# Side-chain changes in a minibinder for ribosomal protein L15

The target is 50S ribosomal protein L15 from Betaproteobacteria, possibly just one domain of it.

Target sequence: MTRERNFEVRLTELERLPIDEIDLLALQAAGVVPGAALAAKVILSGAITRKVTLRGVGATKGARAAIEAAGGSVTE

Starting binder sequence: SYERILREVRESENLSKEELMRYAEKIIDILDAVKTSEEKKEALDFVKTFYELIKEKFKNNPEVVRDFRTNIINFLELKKEPPFLEFAEYLKQ

All structures and binding effects here were computed from modelled interfaces, and none was measured.

## Variant 1

The binder received Asp32→Gln and Asn74→Val. Asp32 had formed a salt bridge with target Lys61, and Asn74 had rested against target Ala65 and Ala69.

The modelled interaction got much weaker. No reliable bound arrangement emerged, so neither mutation could be singled out. The starting design remained the current lead.

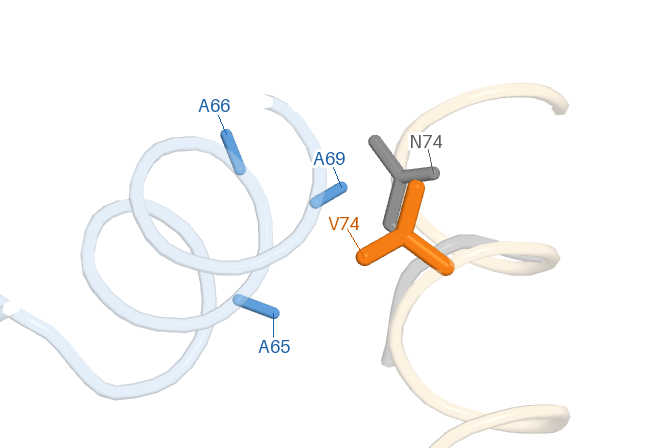
Asn74→Val, overlaid on the earlier pose beside target Ala65, Ala66 and Ala69, with the old side chain gray, the new one orange and target residues blue. Each close-up shows one of several predicted models, with close polar atoms joined by dashes; the discussion ignores those that don't recur across predictions.

## Variant 2

Glu25→Asp and Ile28→Val shortened two side chains in binder helix 2. Glu25 had packed against target Leu44 and Thr60, hydrogen-bonding to the Leu44 backbone and to Thr60. Ile28 had lain against target Lys61 and Gly62.

This was a better predicted binder and became the current lead. Both shorter residues kept those contacts. Binder Met21, Ala24 and Asp67 now reached target Ser45, Leu44 and Gly46, respectively, although binder Asn74 left target Ala65. Smaller side chains may have let the binder settle closer to the target loop.

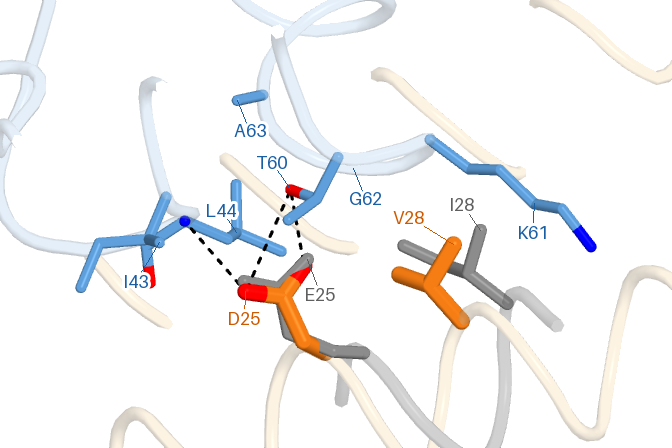
Glu25→Asp and Ile28→Val near target Leu44, Thr60, Lys61 and Gly62.

## Variant 3

Asp32→Glu lengthened the salt-bridge partner of target Lys61, while Thr49→Ile changed a residue in binder helix 3 with no lasting target contact.

The predicted effect was strongly negative. Glu32 touched the lysine without forming the bridge, and Ile49 stayed off the target. An extra methylene may have misplaced the carboxylate, though Ile49 could have acted through the fold.

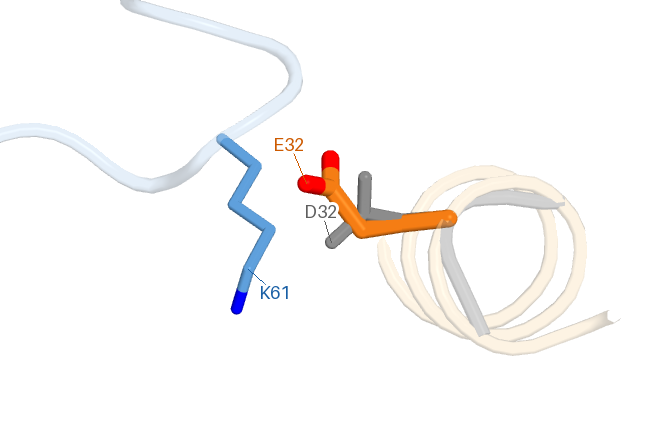
Asp32→Glu beside target Lys61.

## Variant 4

Asp67→Asn and Leu78→Thr altered binder helix 4, where Asp67 had touched target Gly46 and Leu78 had packed against target Ala65.

The pair was predicted to be helpful, and both mutations entered the current lead. Asn67 kept the glycine contact, whereas Thr78 only grazed the alanine. A neutral amide is easier to shield from water than a carboxylate, which may have suited the uncharged loop, but the two contributions were not separated.

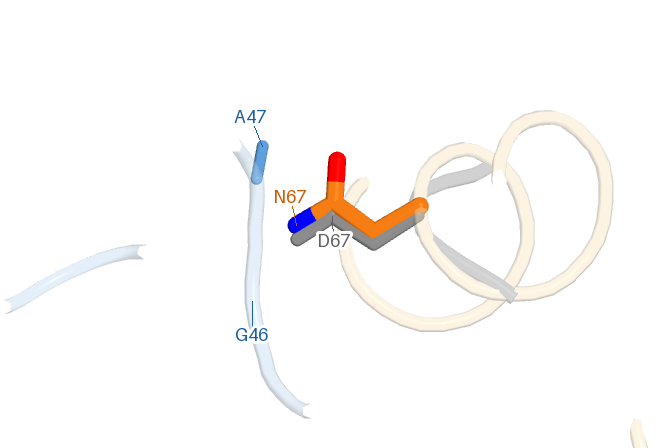
Asp67→Asn near target Gly46 and Ala47.

## Variant 5

Val28→Ile and Asn67→Asp restored two original residues, alongside Asp32→Glu. In the current lead, Val28 contacted target Lys61 and Gly62, Asn67 touched target Gly46, and Asp32 paired with target Lys61.

The result was a far poorer predicted binder, with no trustworthy placement on the target. Added bulk, restored charge or a disrupted salt bridge could each have contributed.

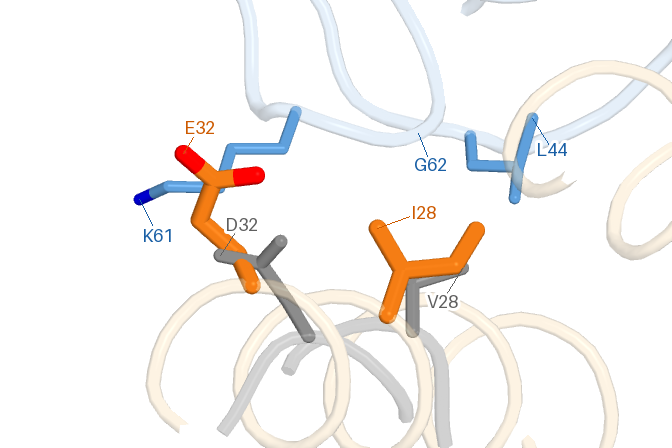
Val28→Ile and Asp32→Glu near target Leu44, Lys61 and Gly62.

## Variant 6

This variant combined Lys17→Glu, Met21→Trp and Pro83→Glu. Of the three old residues, only Met21, in binder helix 2, had consistently touched the target, at Ser45.

The modelled interaction got stronger, and all three mutations joined the current lead. Trp21 spread across target Leu44, Ser45 and Gly46, while both glutamates remained without stable contacts. Binder Arg22 regained a salt bridge to target Glu8, and binder Ala24 drew back from target Leu44. The broad indole ring plausibly covered the loop better than methionine, although its effect was not isolated.

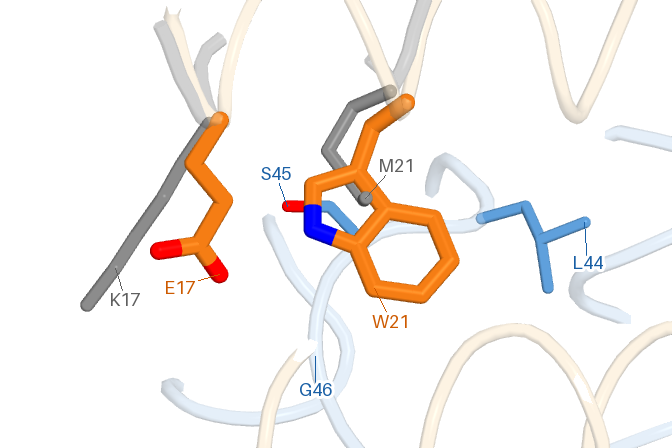
Met21→Trp and Lys17→Glu, with target Leu44, Ser45 and Gly46.

## Variant 7

Ala24→Ile enlarged a residue that only brushed target Leu44, and Asn67→Glu placed a charge at the contact with target Gly46.

Together they were predicted to be very harmful, and the current lead was kept. Ile24 reached the leucine and Glu67 still touched the glycine. However, binder Trp21 left both, instead meeting target Arg10 and hydrogen-bonding to target Ser45. Isoleucine may have displaced the ring, and the new charge may have suited the loop poorly.

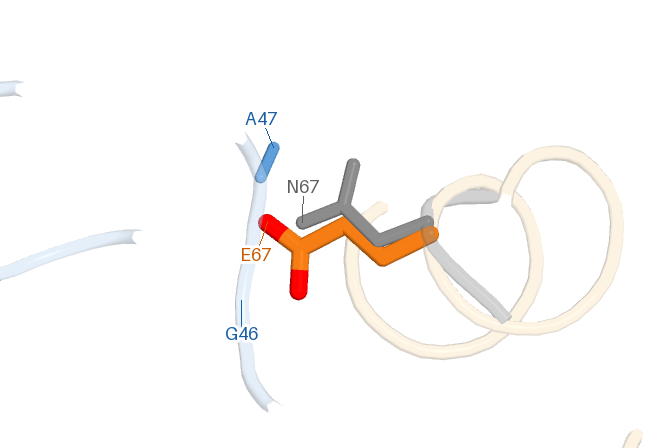
Asn67→Glu near target Gly46 and Ala47.

## Variant 8

Arg22→His replaced the salt-bridge partner of target Glu8, and Asn74→Met replaced a contact with target Ala69.

Predicted binding fell sharply. His22 hydrogen-bonded to Glu8, and Met74 added target Ala66. Binder Trp21 gained a hydrogen bond to target Ser45 but lost target Gly46, and binder Phe75 lost target Ala65. Binder Glu18 also came close to target Glu8. Histidine, being mostly neutral, probably did little to offset the repulsion between those acids.

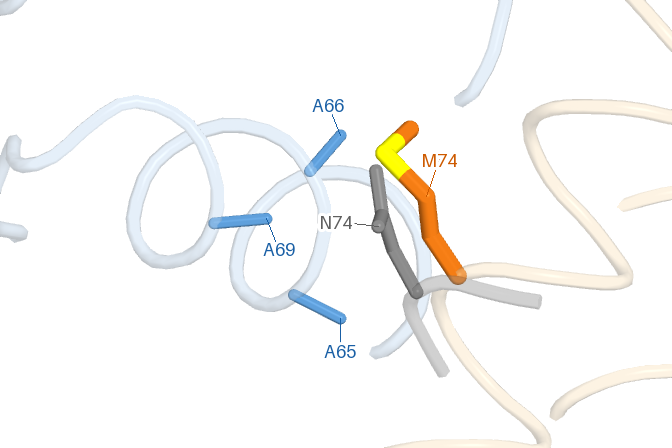
Asn74→Met near target Ala65, Ala66 and Ala69.

## Variant 9

The mutations were Asp32→Asn, Asn71→Val and Phe75→Trp. Asp32 had paired with target Lys61. In binder helix 4, Asn71 had touched target Leu44 and hydrogen-bonded to the target Gly46 backbone, while Phe75 had covered target Ala65.

The predicted effect was severely negative, leaving the binding position uncertain. Asparagine cannot make a salt bridge, valine has no hydrogen-bonding side chain, and tryptophan needs more room, so several causes were possible.

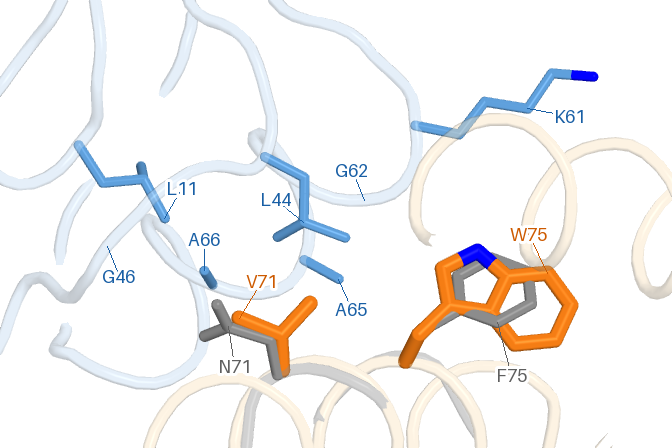
Asn71→Val and Phe75→Trp, overlaid on the earlier pose near target Leu44, Gly46 and Ala65.

## Variant 10

Val28→Ile enlarged the contact with target Lys61 and Gly62, and Asp32→Val removed the charge facing that lysine.

This made a poorer predicted binder. Both new residues kept the packing contacts, but the salt bridge was gone. Its loss, or crowding by isoleucine, may have explained the decline.

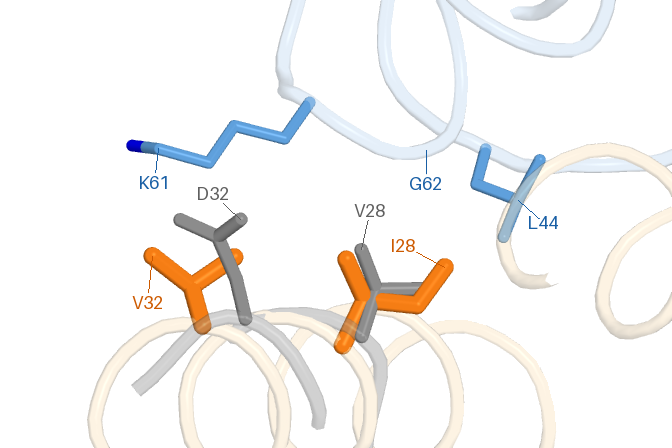
Val28→Ile and Asp32→Val near target Leu44, Lys61 and Gly62.

## Variant 11

Arg22→Tyr and Asn74→Phe introduced aromatic rings where the binder had paired with target Glu8 and touched target Ala69.

The modelled interaction weakened. Tyr22 found no lasting partner, while Phe74 covered target Ala65, Ala66 and Ala69, and binder Asp29 formed a salt bridge with target Lys61. These gains apparently did not make up for losing the arginine.

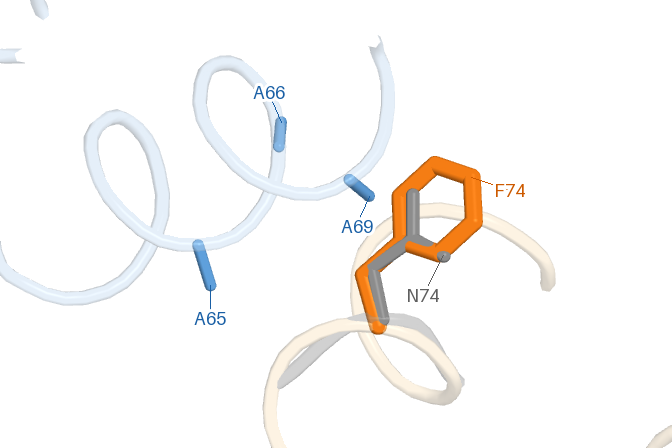
Asn74→Phe near target Ala65, Ala66 and Ala69.

## Variant 12

Arg22→Asn and Asp32→Gln put neutral amides in place of the charged partners of target Glu8 and Lys61.

The combination was predicted to be highly harmful. Asn22 fell out of contact, Gln32 merely rested against the lysine, and binder Asn67 lost target Gly46. Giving up both salt bridges may have loosened the wider interface.

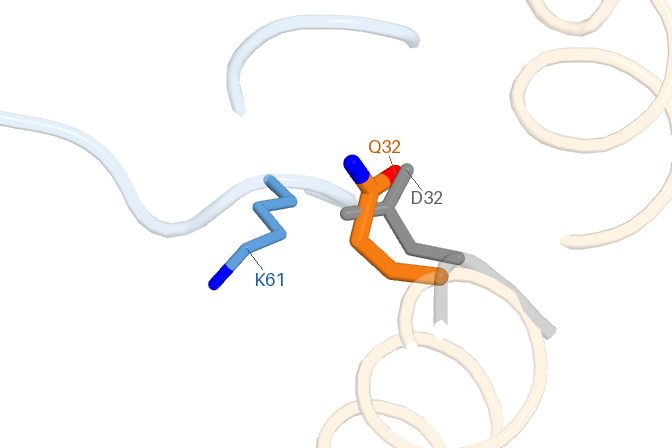
Asp32→Gln beside target Lys61.

## Variant 13

Val28→Arg, Asn67→Asp and Asn71→Asp added three charges. Val28 had faced target Lys61 and Gly62, both asparagines had met target Gly46, and Asn71 had also touched target Leu44.

This was a much poorer predicted binder, without a dependable pose. Arginine would bring bulk and like charge toward the lysine, and the aspartates would cluster negative charge against an uncharged loop. Either could have been responsible.

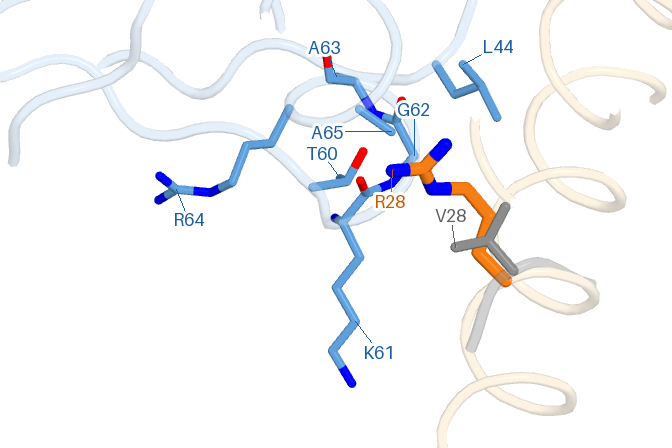
Val28→Arg, overlaid on the earlier pose near target Thr60, Lys61, Gly62 and Arg64.

## Variant 14

Trp21→Leu shrank the side chain covering target Leu44, Ser45 and Gly46, while Asp32→Glu extended the partner of target Lys61.

The modelled interaction became far weaker. Leu21 touched only the serine, and the salt bridges from binder positions 22 and 32 disappeared. Binder Ala24 reached target Leu44 and binder Asp29 paired with target Lys61, but these seemed inadequate substitutes for the lost loop coverage and bridges.

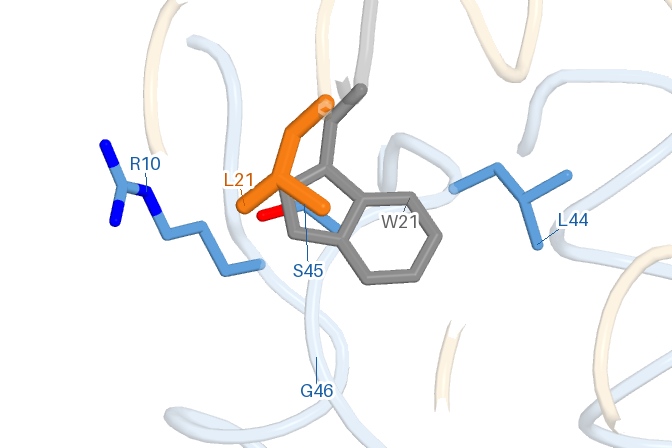
Trp21→Leu near target Arg10, Leu44, Ser45 and Gly46.

## Variant 15

Asp25→Ile replaced the residue hydrogen-bonded to target Thr60 and the target Leu44 backbone. Asp32→Glu again changed the partner of target Lys61.

The predicted effect was strongly negative, and no convincing complex formed. Isoleucine may have left polar target groups without partners, though the glutamate could also have contributed.

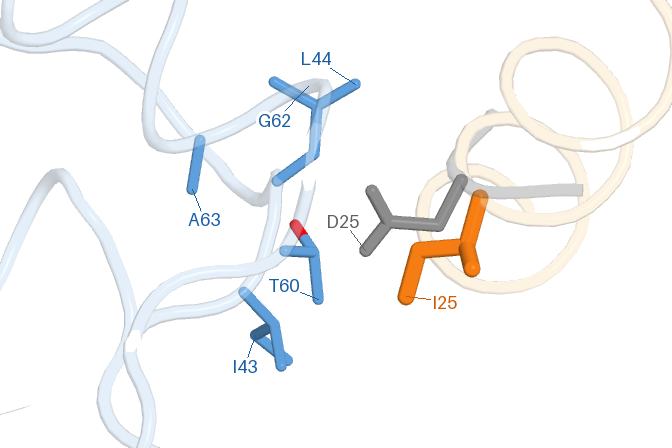
Asp25→Ile, overlaid on the earlier pose near target Ile43, Leu44 and Thr60.

## Variant 16

Asp29→Thr and Asp32→Glu changed two acids in binder helix 2. Asp29 had only skimmed target Lys61, whereas Asp32 had formed a salt bridge with it.

The pair was predicted to be harmful. Thr29 made no steady contact, and Glu32 touched the lysine without bridging. Binder Asp25 also lost both hydrogen bonds and its packing against target Leu44, suggesting that the helix had shifted.

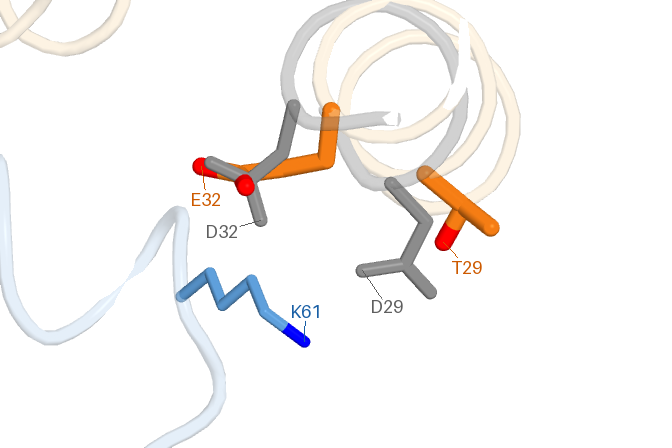
Asp32→Glu and Asp29→Thr beside target Lys61.

## Variant 17

Trp21→Thr, Asp25→Ile and Asn71→Val changed three binder residues around target Leu44. Trp21 had covered the loop there, while Asp25 and Asn71 had hydrogen-bonded to its backbone.

Predicted binding dropped steeply, and the binder could not be placed reliably. Removing both the ring and the polar anchors probably left little to hold the loop.

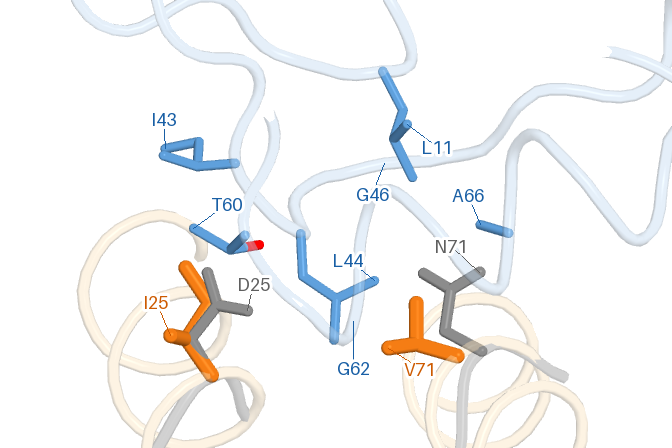
Asp25→Ile and Asn71→Val, overlaid on the earlier pose near target Leu44, Gly46 and Thr60.

## Variant 18

Asp29→Pro changed a marginal contact with target Lys61, and Asn74→Arg lengthened the residue against target Ala69.

The outcome was a far poorer predicted binder. Pro29 packed against the lysine, and Arg74 added target Ala66 and a hydrogen bond to the target Ile48 backbone. These contacts did not explain the decline, but proline lacks a backbone NH and may have distorted binder helix 2.

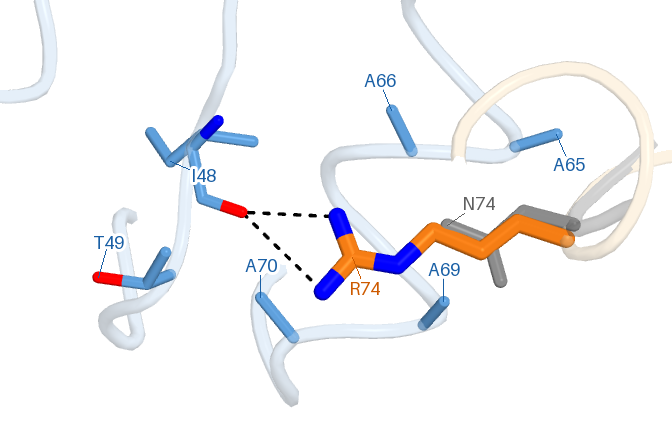
Asn74→Arg near target Ile48, Ala66 and Ala69.

## Variant 19

Asp32→Gln neutralized the partner of target Lys61, and Asn67→Thr changed the contact with target Gly46.

The pair was predicted to be harmless, with no clear gain, so the current lead stayed. Gln32 touched the lysine without a salt bridge, and Thr67 contacted target Gly46 and Ala47. The bridge therefore appeared dispensable in this setting, perhaps because threonine compensated.

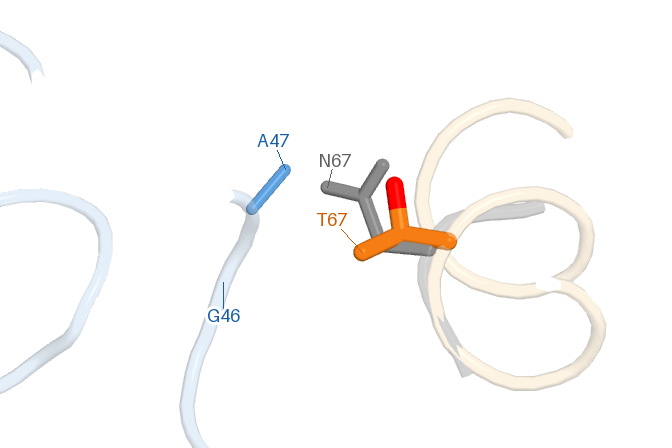
Asn67→Thr near target Gly46 and Ala47.

## The final design

Variant 6 was the best overall and a far better predicted binder than the start, with a confidently modelled interface. It carried Lys17→Glu, Met21→Trp, Glu25→Asp, Ile28→Val, Asp67→Asn, Leu78→Thr and Pro83→Glu.

Final binder sequence: SYERILREVRESENLSEEELWRYADKIVDILDAVKTSEEKKEALDFVKTFYELIKEKFKNNPEVVRNFRTNIINFLETKKEPEFLEFAEYLKQ

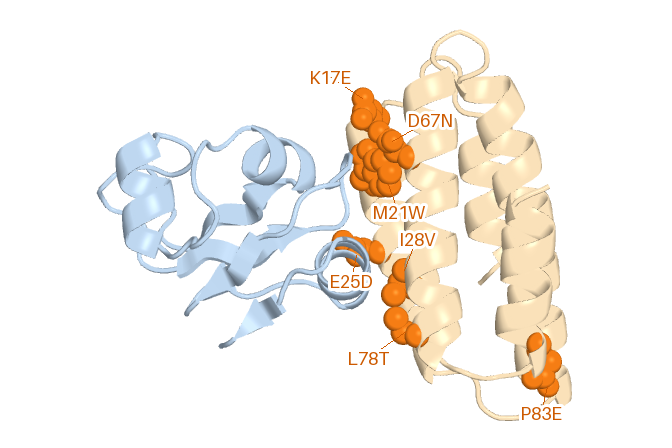
The whole final complex, with the target pale blue, the binder pale orange and side chains that differ from the start as orange spheres.

## What this target wants

Mutations always came in groups, so these preferences are inferences. Around target Leu44, Ser45 and Gly46, the predictions favored a broad ring at binder position 21, short hydrogen-bonding residues at 25 and 71 (aspartate and asparagine), and a neutral polar residue at 67. Binder Asp25 also held target Thr60, and compact binder Val28 suited target Lys61 and Gly62.

The predictions also favored binder Arg22 opposite target Glu8 and binder Asp32 opposite target Lys61. Glutamine at 32 was tolerated once, alongside binder Thr67, whereas every variant with glutamate there fared worse. Binder Asn74 and Phe75 covered target Ala69 and Ala65, and larger residues at 74 added contacts without yielding a better predicted binder.

The predictions argued against extra bulk at binder positions 24 and 28, acids at 67, hydrophobic replacements at 25 and 71, and proline within helix 2.